# Notes on a minibinder for the flagellar chaperone FliS

The only tryptophan in this target sits in a helix and offers a broad, greasy aromatic face to a binder. The target is FliS, the flagellar secretion chaperone, here from Halanaerobiales; it holds flagellin subunits before export.

Target, FliS: MRKKGAYQQYKDVQIKTANQGKLLLMLYQGCIKFLGLAIKCINDKDFEGANNYLQRARKVINELMSSLNMQQGGEIAENLAMLYEYMNHQLIQANIHKDTEKIKFVKKLLLQLLEAWQEIINGSNTEENIDTNLSINI

Starting minibinder, 81 residues: MSKEALKKIKKEYKKFKKEVKKVLKKAKKEGKEISEETLEEFRILDILYKVLLSIAEALPDSDAVEIFNKMIKLLKIVLGI

Computed backbone of the complex, before any changes:
């Protein structure tokens, strides 16, 4: 392998980081898509379809949770793990009871996290904000 | 940009904490019980705001190298790399 100059090494790290950031966004976006489809399936009384999409969503959540660096991640890794564990539990309960409100709440949590990740991964480039309610009704 | 996002999230977190206190006070005054599910939702939302604050603190507005280093650090935590 030929020696790389300082500029090329910096550029290679930027490309790798962008690809890994894109992976994180794709995982969130895919999970949110599966939750939306599960809600639609429940509303259409397609409970087998709902089960399939909820299982796919949980698989993404489990991948995110298992990937966390708990040894070096500190408070953010611990808090993310707690959020992912909650989401997994709520989706299991939502599937048992066909409860779309639990799915919607998990989807809102993921959308807020996705928006934050998009801002850091895209830097200060703000596209149109997703029209989501950032205030959570209590 | 990152200062504005952080300030917004801090303001929303403060508003959330005030609203939780208001709901708890009203329930106590009216002799109503708050469900375990609602109490857990309050806890989960508090954890969410802490995560959002941690992400926003990695968005400095002044130094591209510092932004890049903070982003790499977060991605290593989240993706285990």
């Amino acid at each position: 392998m030929r020696k790389k100059g300082a500029y090329q090494q910096y550029k290679d790290v930027q490309i790798k980081t962008a690809n890994q950031g894109k992976l994180l966004l794709m995982l969130y976006q895919g999970c949110i898509k599966f939750l939306g489809l599960a809600i639609k399936c429940i509303n259409d009384k397609d409970f087998e379809g709902a089960n399939n999409y909820l299982q796919r969503a949980r698989k993404v959540i489990n991948e995110l949770m298992s990937s966390l660096n708990m040894q070096q991640g500190g408070e953010i890794a611990e808090n993310l793990a707690m959020l992912y564990e909650y989401m997994n539990h709520q989706l299991i309960q939502a599937n048992i009871h066909k409860d779309t409100e639990k799915i919607k709440f998990v989807k809102k949590l993921l959308l807020q996290l996705l928006e934050a990740w998009q801002e850091i991964i895209n830097g200060s480039n703000t596209e149109e904000n997703i029209d989501t309610n950032l205030s959570i009704n209590i | 940009m990152s200062k504005e996002a952080l300030k917004k999230i801090k303001k929303e977190y403060k508003k959330f904490k005030k609203e939780v206190k208001k709901v708890l006070k009203k329930a106590k005054k009216e002799g109503k019980e708050i469900s375990e599910e609602t109490l857990e939702e309050f806890r989960i939302l508090d954890i969410l705001y802490k995560v959002l604050l941690s992400i926003a603190e990695a968005l400095p507005d002044s130094d591209a190298v510092e932004i890049f280093n903070k982003m790499i650090k977060l991605l290593k935590i989240v993706l285990g790399i």

That tryptophan is Trp117. Around it, target residues Leu83, Leu109, Leu113 and Ile120 extend the nonpolar surface, while Lys102, Glu115 and Glu119 add charge. The starting binder has three helices. Helix 2 lays Ile44, Ile47, Leu48, Val51 and Ile55 across this surface, with Glu37 forming a salt bridge to target Lys102. Helix 3 adds Phe68, Ile72, Leu75, Ile77 and Val78.

All structures and outcomes below are computed by a prediction model, and no experiment has confirmed them. Each mutant is compared with the reference, the best design so far, which at first is the starting binder.

## Leu52→Met with Ile77→Ala

In the reference, Leu52 on helix 2 touches target Leu113. Ile77 on helix 3 rests against target Gly73, Ile76 and Ala77, and its backbone hydrogen-bonds with the backbone of target Asn69.

Note on this pair: it is predicted to weaken affinity for the target by a large margin. The model no longer places the binder reliably, so there are no new contacts to read. Alanine offers much less nonpolar surface than isoleucine, which may contribute, but the two mutations are not separated. The reference stays.

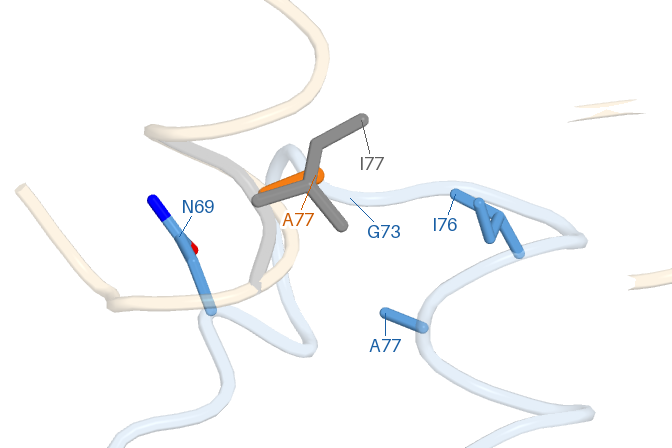
Close-up of Ile77→Ala, with the old side chain in gray, the new one in orange and target Asn69, Gly73, Ile76 and Ala77 in blue. The close-ups each come from a single predicted structure, whose polar contacts are dashed; a bond that most other predictions lack is treated as absent in the text.

## Glu12→Asp, Val23→Ile and Leu48→Met

Glu12 and Val23 lie on helix 1 and have no steady contact with the target. Leu48, on helix 2, touches target Leu83, Gln112 and Leu113.

Versus the reference, this triple mutant is probably an equally good binder. Met48 keeps all three contacts and adds target Leu109, while neighboring Ile44 gives up that same leucine. The likely reading is a swap of one nonpolar contact for another, with no net gain. The reference is unchanged.

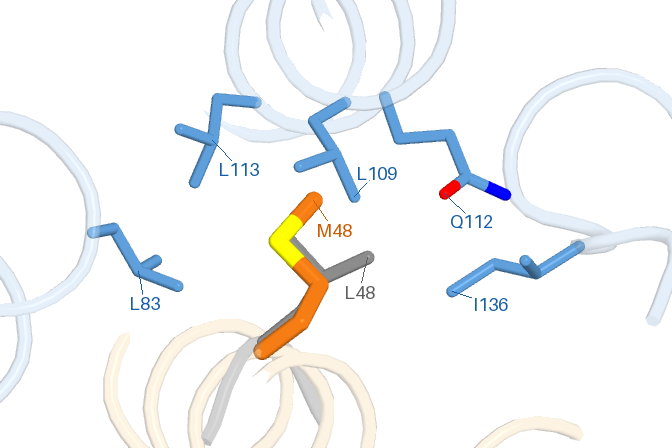
Close-up of Leu48→Met beside target Leu83, Leu109, Gln112, Leu113 and Ile136.

## Glu41→Asp

Glu41 on helix 2 lies against target Phe105. The mutation keeps the negative charge and shortens the side chain by one carbon.

With Asp41 installed, the binder is predicted to prove far inferior. No dependable placement on the target survives. Since the charge is the same, the lost length is the natural suspect, though the missing pose leaves this unproven. The reference stays.

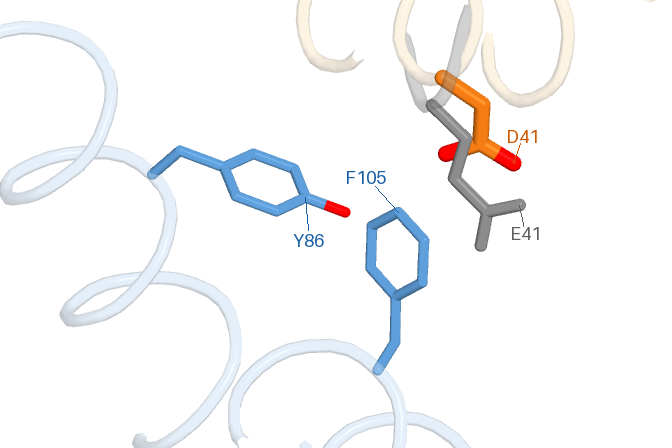
Close-up of Glu41→Asp beside target Tyr86 and Phe105.

## Ile55→Val

Ile55, further along helix 2, touches target Ala116 and Trp117. Valine is also nonpolar but one carbon smaller.

Predicted change in binding for Ile55→Val: a large decrease. Again the model finds no trustworthy arrangement of the two chains. A smaller side chain has less surface to set against the tryptophan, which may be part of the cause. The reference carries on as before.

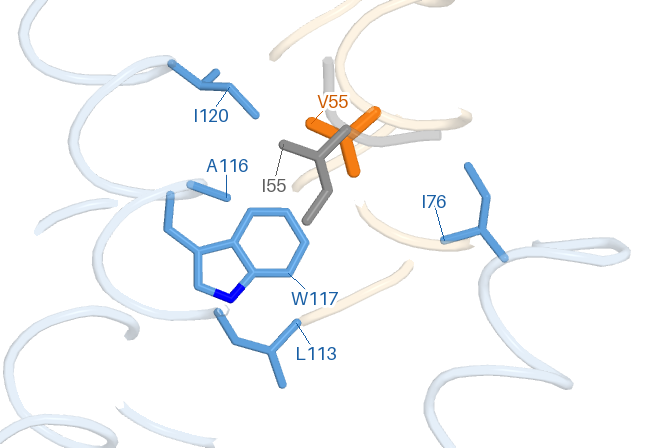
Close-up of Ile55→Val beside target Ile76, Leu113, Ala116, Trp117 and Ile120.

## Met71→Tyr

Met71 on helix 3 touches target Ile120 and Ile121. Tyrosine brings an aromatic ring and a hydroxyl.

Note on Met71→Tyr: it is predicted to leave affinity for the target as it is. Tyr71 keeps both isoleucines and adds target Thr17, and nearby Leu75 gains target Gln20. These extra contacts bring no predicted benefit, and the model does not show why. Met71 remains in the reference.

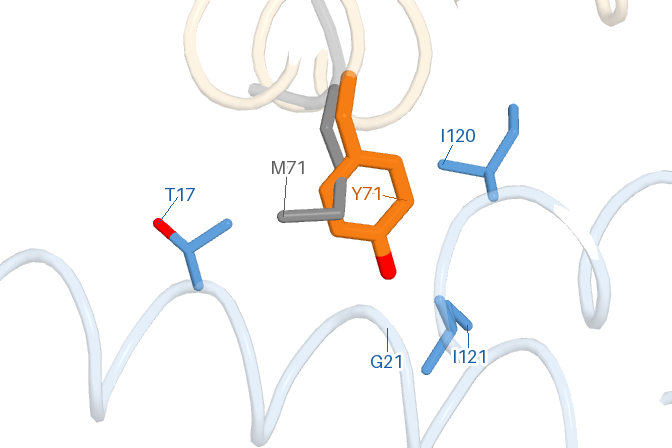
Close-up of Met71→Tyr beside target Thr17, Gly21, Ile120 and Ile121.

## Leu52→Lys, Phe68→Tyr and Ile77→Lys

Leu52 touches target Leu113, Phe68 on helix 3 touches target Gln14 and Thr17, and Ile77 has the contacts described earlier.

Versus the reference, this triple mutant is probably the weaker binder. Lys52 hydrogen-bonds to target Gln112 but loses Leu113. Tyr68 keeps Gln14 and loses Thr17. At Lys77 the backbone hydrogen bond moves from target Asn69 to Gly73, and Val78 takes up the bond to Asn69. Two nonpolar side chains have become charged, a plausible cost on a greasy surface, but no single mutation can be blamed. The reference stays.

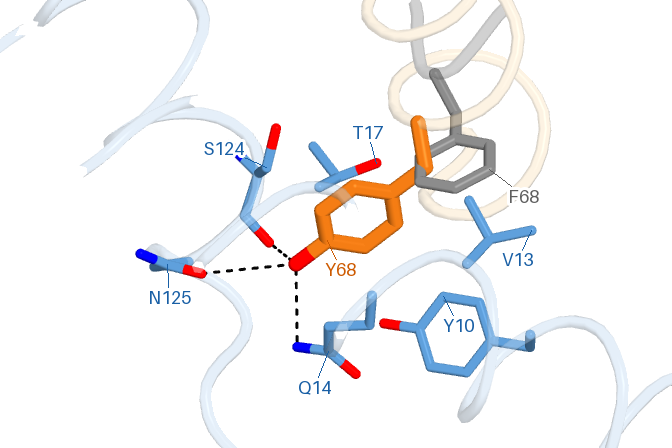
Close-up of Phe68→Tyr beside target Tyr10, Val13, Gln14, Thr17, Ser124 and Asn125.

## Leu48→Val, Ala58→Phe and Ile77→Lys

Leu48 and Ile77 hold their original contacts. Ala58, near the end of helix 2, only grazes target Ile120.

With these three installed, the binder is predicted to prove far inferior. The placement becomes unreliable, so no contacts can be compared. Lys77 also appears in the previous mutant, which kept its pose, so that lysine need not dislodge the binder in every context. Which change does the harm here remains open, and the reference is retained.

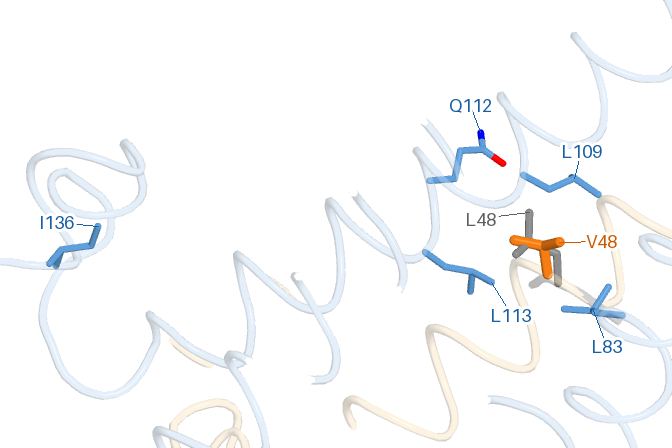
Close-up of Leu48→Val beside target Leu83, Leu109, Gln112, Leu113 and Ile136.

## Glu12→Leu, Ile44→Leu and Ser54→Lys

Glu12 has no steady target contact. Ile44 on helix 2 touches target Tyr86 and Leu109, and Ser54 touches target Ile76.

Predicted change in binding for this triple mutant: a large decrease. The modelled complex loses its definite arrangement. Setting a charged lysine near Ile76 is one possible liability, but the three mutations arrive together and cannot be ranked. The reference does not move.

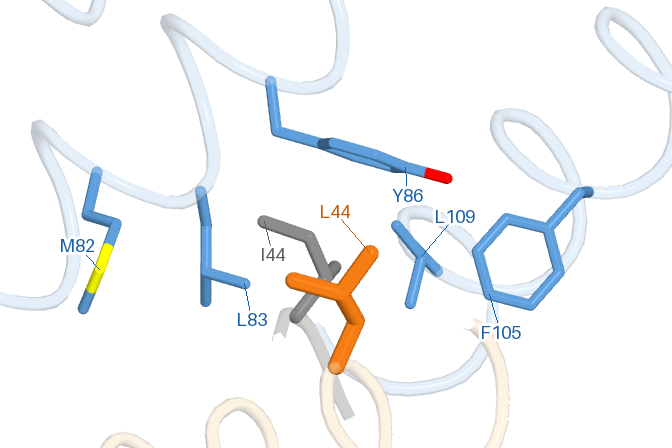
Close-up of Ile44→Leu beside target Met82, Leu83, Tyr86, Phe105 and Leu109.

## Glu12→Leu, Ile47→Lys and Ala58→Gly

Ile47 on helix 2 lies against target Asn79, Met82 and Leu83. Glu12 and Ala58 contribute little or nothing directly.

Note on this trio: it is predicted to weaken affinity for the target greatly, with no settled pose. Lysine puts a positive charge where a nonpolar side chain met methionine and leucine, a likely penalty. Glycine can also loosen a helix, so the blame may be shared. The reference remains the starting binder.

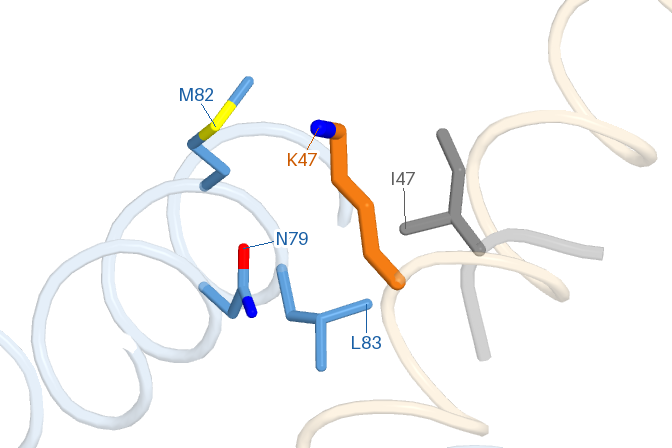
Close-up of Ile47→Lys beside target Asn79, Met82 and Leu83.

## Ile44→Met

Here position 44 changes alone. Ile44 touches target Tyr86 and Leu109.

Versus the reference, the Ile44→Met mutant is probably the stronger binder. Met44 stays on Tyr86 and exchanges Leu109 for target Leu83, while Leu48 picks up Leu109. Methionine's longer, more flexible nonpolar chain may let the two neighbors share the surface better. This mutant becomes the new reference.

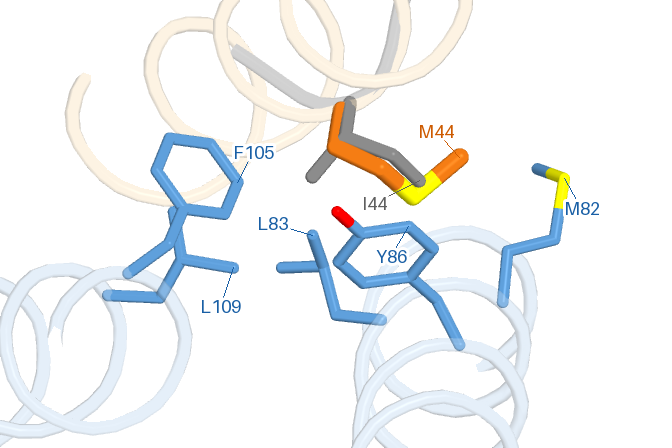
Close-up of Ile44→Met beside target Met82, Leu83, Tyr86, Phe105 and Leu109.

## Ser54→Phe with Ile55→Val

Ser54 touches target Ile76; Ile55 touches target Ala116 and Trp117. Valine returns at position 55, now beside a large aromatic and with Met44 in place.

With this pair installed, the binder is predicted to prove inferior. Phe54 still meets Ile76, Val55 keeps both contacts and adds target Ile120, and Val51 gains Ile76. Nothing is visibly lost, so the contacts do not explain the decline. The Met44 reference stays.

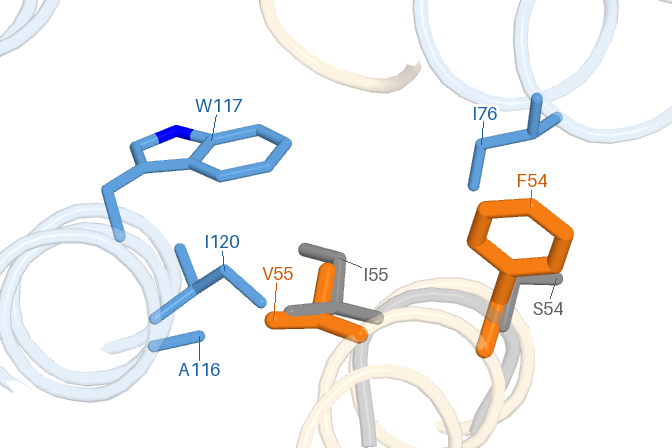
Close-up of Ser54→Phe and Ile55→Val beside target Ile76, Ala116, Trp117 and Ile120.

## Leu45→Gln, Phe68→Glu and Met71→Ile

Leu45 on helix 2 touches target Phe105. Phe68 touches target Gln14 and Thr17, and Met71 touches target Ile120 and Ile121.

Predicted change in binding for this triple mutant: an increase. Gln45 hydrogen-bonds to target Gln112, Glu68 keeps Gln14, and Ile71 keeps Ile120. Elsewhere, Met1 gains target Glu119, which Leu59 loses, and Ile55 gains Ile120. Polar side chains at 45 and 68 may suit their polar neighbors, though the credit cannot be divided. This mutant is the new reference.

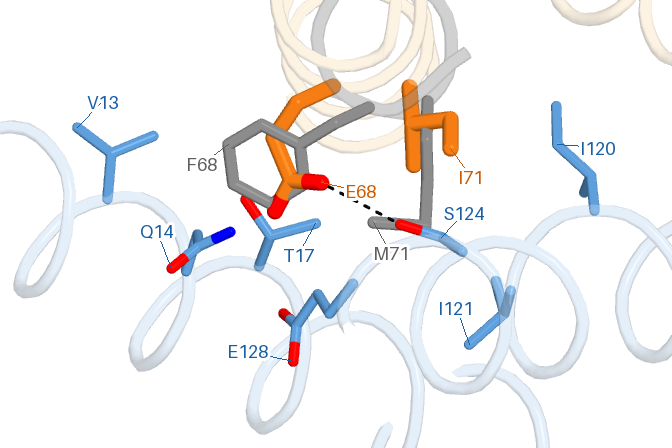
Close-up of Phe68→Glu and Met71→Ile beside target Val13, Gln14, Thr17, Ile120, Ile121, Ser124 and Glu128.

## Ala64→Lys, Leu75→Phe and Ile77→Tyr

Ala64 on helix 3 has no steady target contact. Leu75 touches target Gln20, Gly21 and Leu24, and Ile77 keeps its original contacts.

Note on this trio: it is predicted to leave affinity for the target as it is. Phe75 keeps Gly21 and trades the other two for target Thr17 and Ile121. Tyr77 touches target Gln72, and its backbone bond shifts from Asn69 to Gly73. Glu68 gains hydrogen bonds to target Tyr10 and Gln14, while Leu79 loses Leu24. Gains and losses may simply cancel. The reference stays.

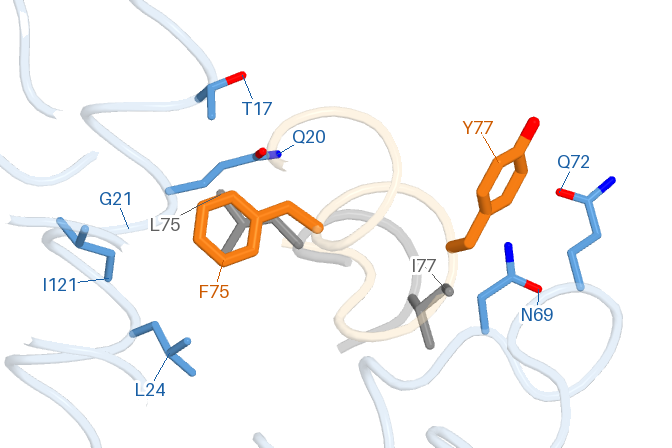
Close-up of Leu75→Phe and Ile77→Tyr beside target Thr17, Gln20, Gly21, Leu24, Asn69, Gln72 and Ile121.

## Leu48→Phe

Leu48 now touches target Leu83, Leu109, Gln112 and Leu113. Phenylalanine is also nonpolar, but bulkier and aromatic.

Versus the reference, the Leu48→Phe mutant is probably a far weaker binder. Phe48 touches the same four residues, yet Met44 loses Leu83 and Gln45 exchanges its hydrogen bond to Gln112 for contact with target Phe105. The larger ring probably disturbs its neighbors. Leu48 is retained.

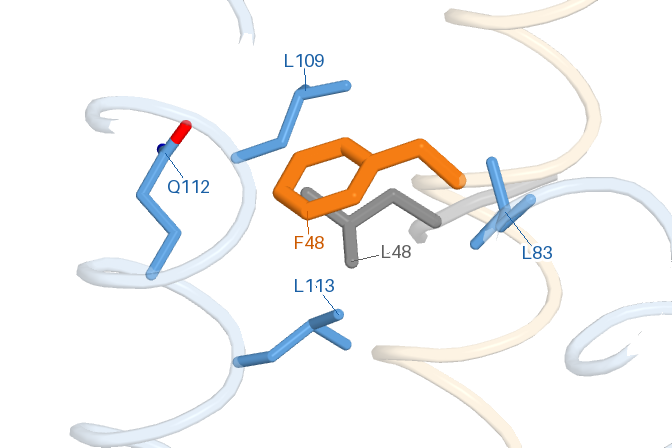
Close-up of Leu48→Phe beside target Leu83, Leu109, Gln112 and Leu113.

## Val65→Asp

Val65 on helix 3 makes only marginal contact with target Tyr10. Aspartate is similar in size but negatively charged.

With Asp65 installed, the binder is predicted to prove equivalent. The faint contact with Tyr10 disappears and nothing replaces it. A residue that gives so little has little to lose. The reference is unchanged.

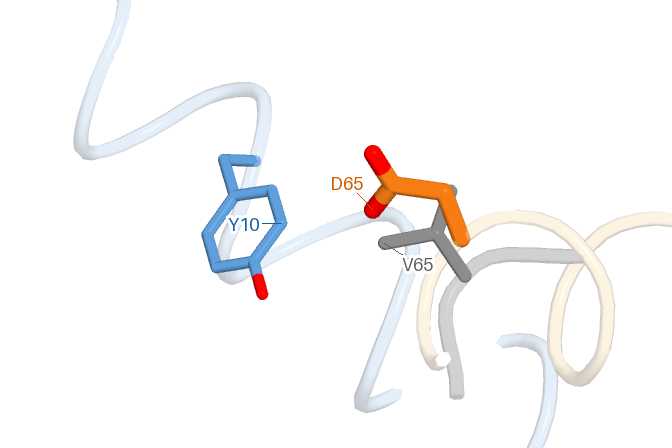
Close-up of Val65→Asp beside target Tyr10.

## Ala5→Tyr with Leu79→Val

Ala5 on helix 1 just reaches target Glu119. Leu79 on helix 3 touches target Gln20 and Leu24.

Predicted change in binding for this pair: an increase. Tyr5 touches target Glu115, Ala116 and Glu119, and its side chain hydrogen-bonds to the backbone of Ala116. Val79 keeps Leu24 but loses Gln20. Lys8 gains a salt bridge with target Glu115, and Gln45 a hydrogen bond to target Lys108; Met1 loses Glu119 and Leu75 loses Leu24. The new helix 1 contacts are the likeliest source of the gain, though Val79 is not tested alone. This mutant becomes the reference.

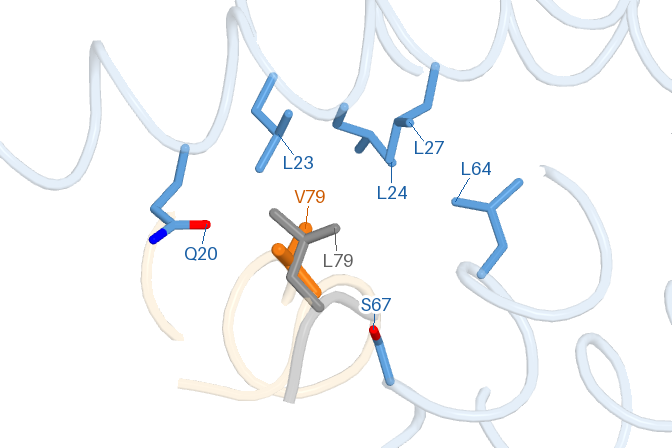
Close-up of Leu79→Val beside target Gln20, Leu23, Leu24, Leu27, Leu64 and Ser67.

## The final design

The last reference is the best design overall, and is predicted to bind far better than the starting one. It carries Ala5→Tyr, Ile44→Met, Leu45→Gln, Phe68→Glu, Met71→Ile and Leu79→Val.

Final minibinder: MSKEYLKKIKKEYKKFKKEVKKVLKKAKKEGKEISEETLEEFRMQDILYKVLLSIAEALPDSDAVEIENKIIKLLKIVVGI

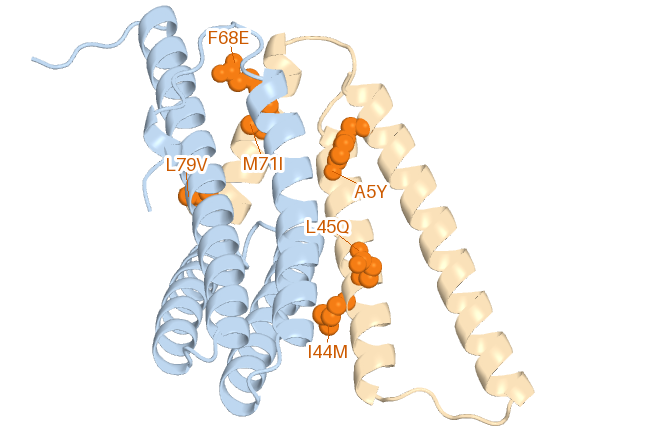
The whole final complex, with the target in pale blue, the binder in pale orange and the side chains that differ from the start as orange spheres.

## What this target wants from a binder

The predictions favor a nonpolar core on helix 2 that is closely fitted. At binder position 44, methionine beats isoleucine in a direct test. At 48, leucine serves well; methionine appears in a neutral mutant, while phenylalanine alone is strongly disfavored. At 55, facing Trp117, isoleucine is preferred: valine alone is far worse, and valine paired with Phe54 is also worse. Ile47 is best left nonpolar, though its lysine was tried only in company.

Charge and polarity belong at the edges. Glu41 needs its full length, since aspartate fails alone. Glu37 pairs with target Lys102 and Lys8 with target Glu115. Gln45 and Glu68 sit in a favored combination, and Tyr5 in another, so their individual worth is still uncertain.

Helix 3 is more forgiving in places. Position 71 accepts methionine or tyrosine equally, and isoleucine within a favored trio. Position 65 tolerates aspartate. Position 77 carries tyrosine in a neutral mutant, but alanine and lysine appear only in disfavored ones, so isoleucine is the cautious choice.

Avoid, then, trimming Ile55 or Glu41, enlarging Leu48, and placing lysine in the nonpolar core. Contact counting alone is a poor guide: Phe48 keeps every contact of the leucine it replaces and is still predicted to bind far worse.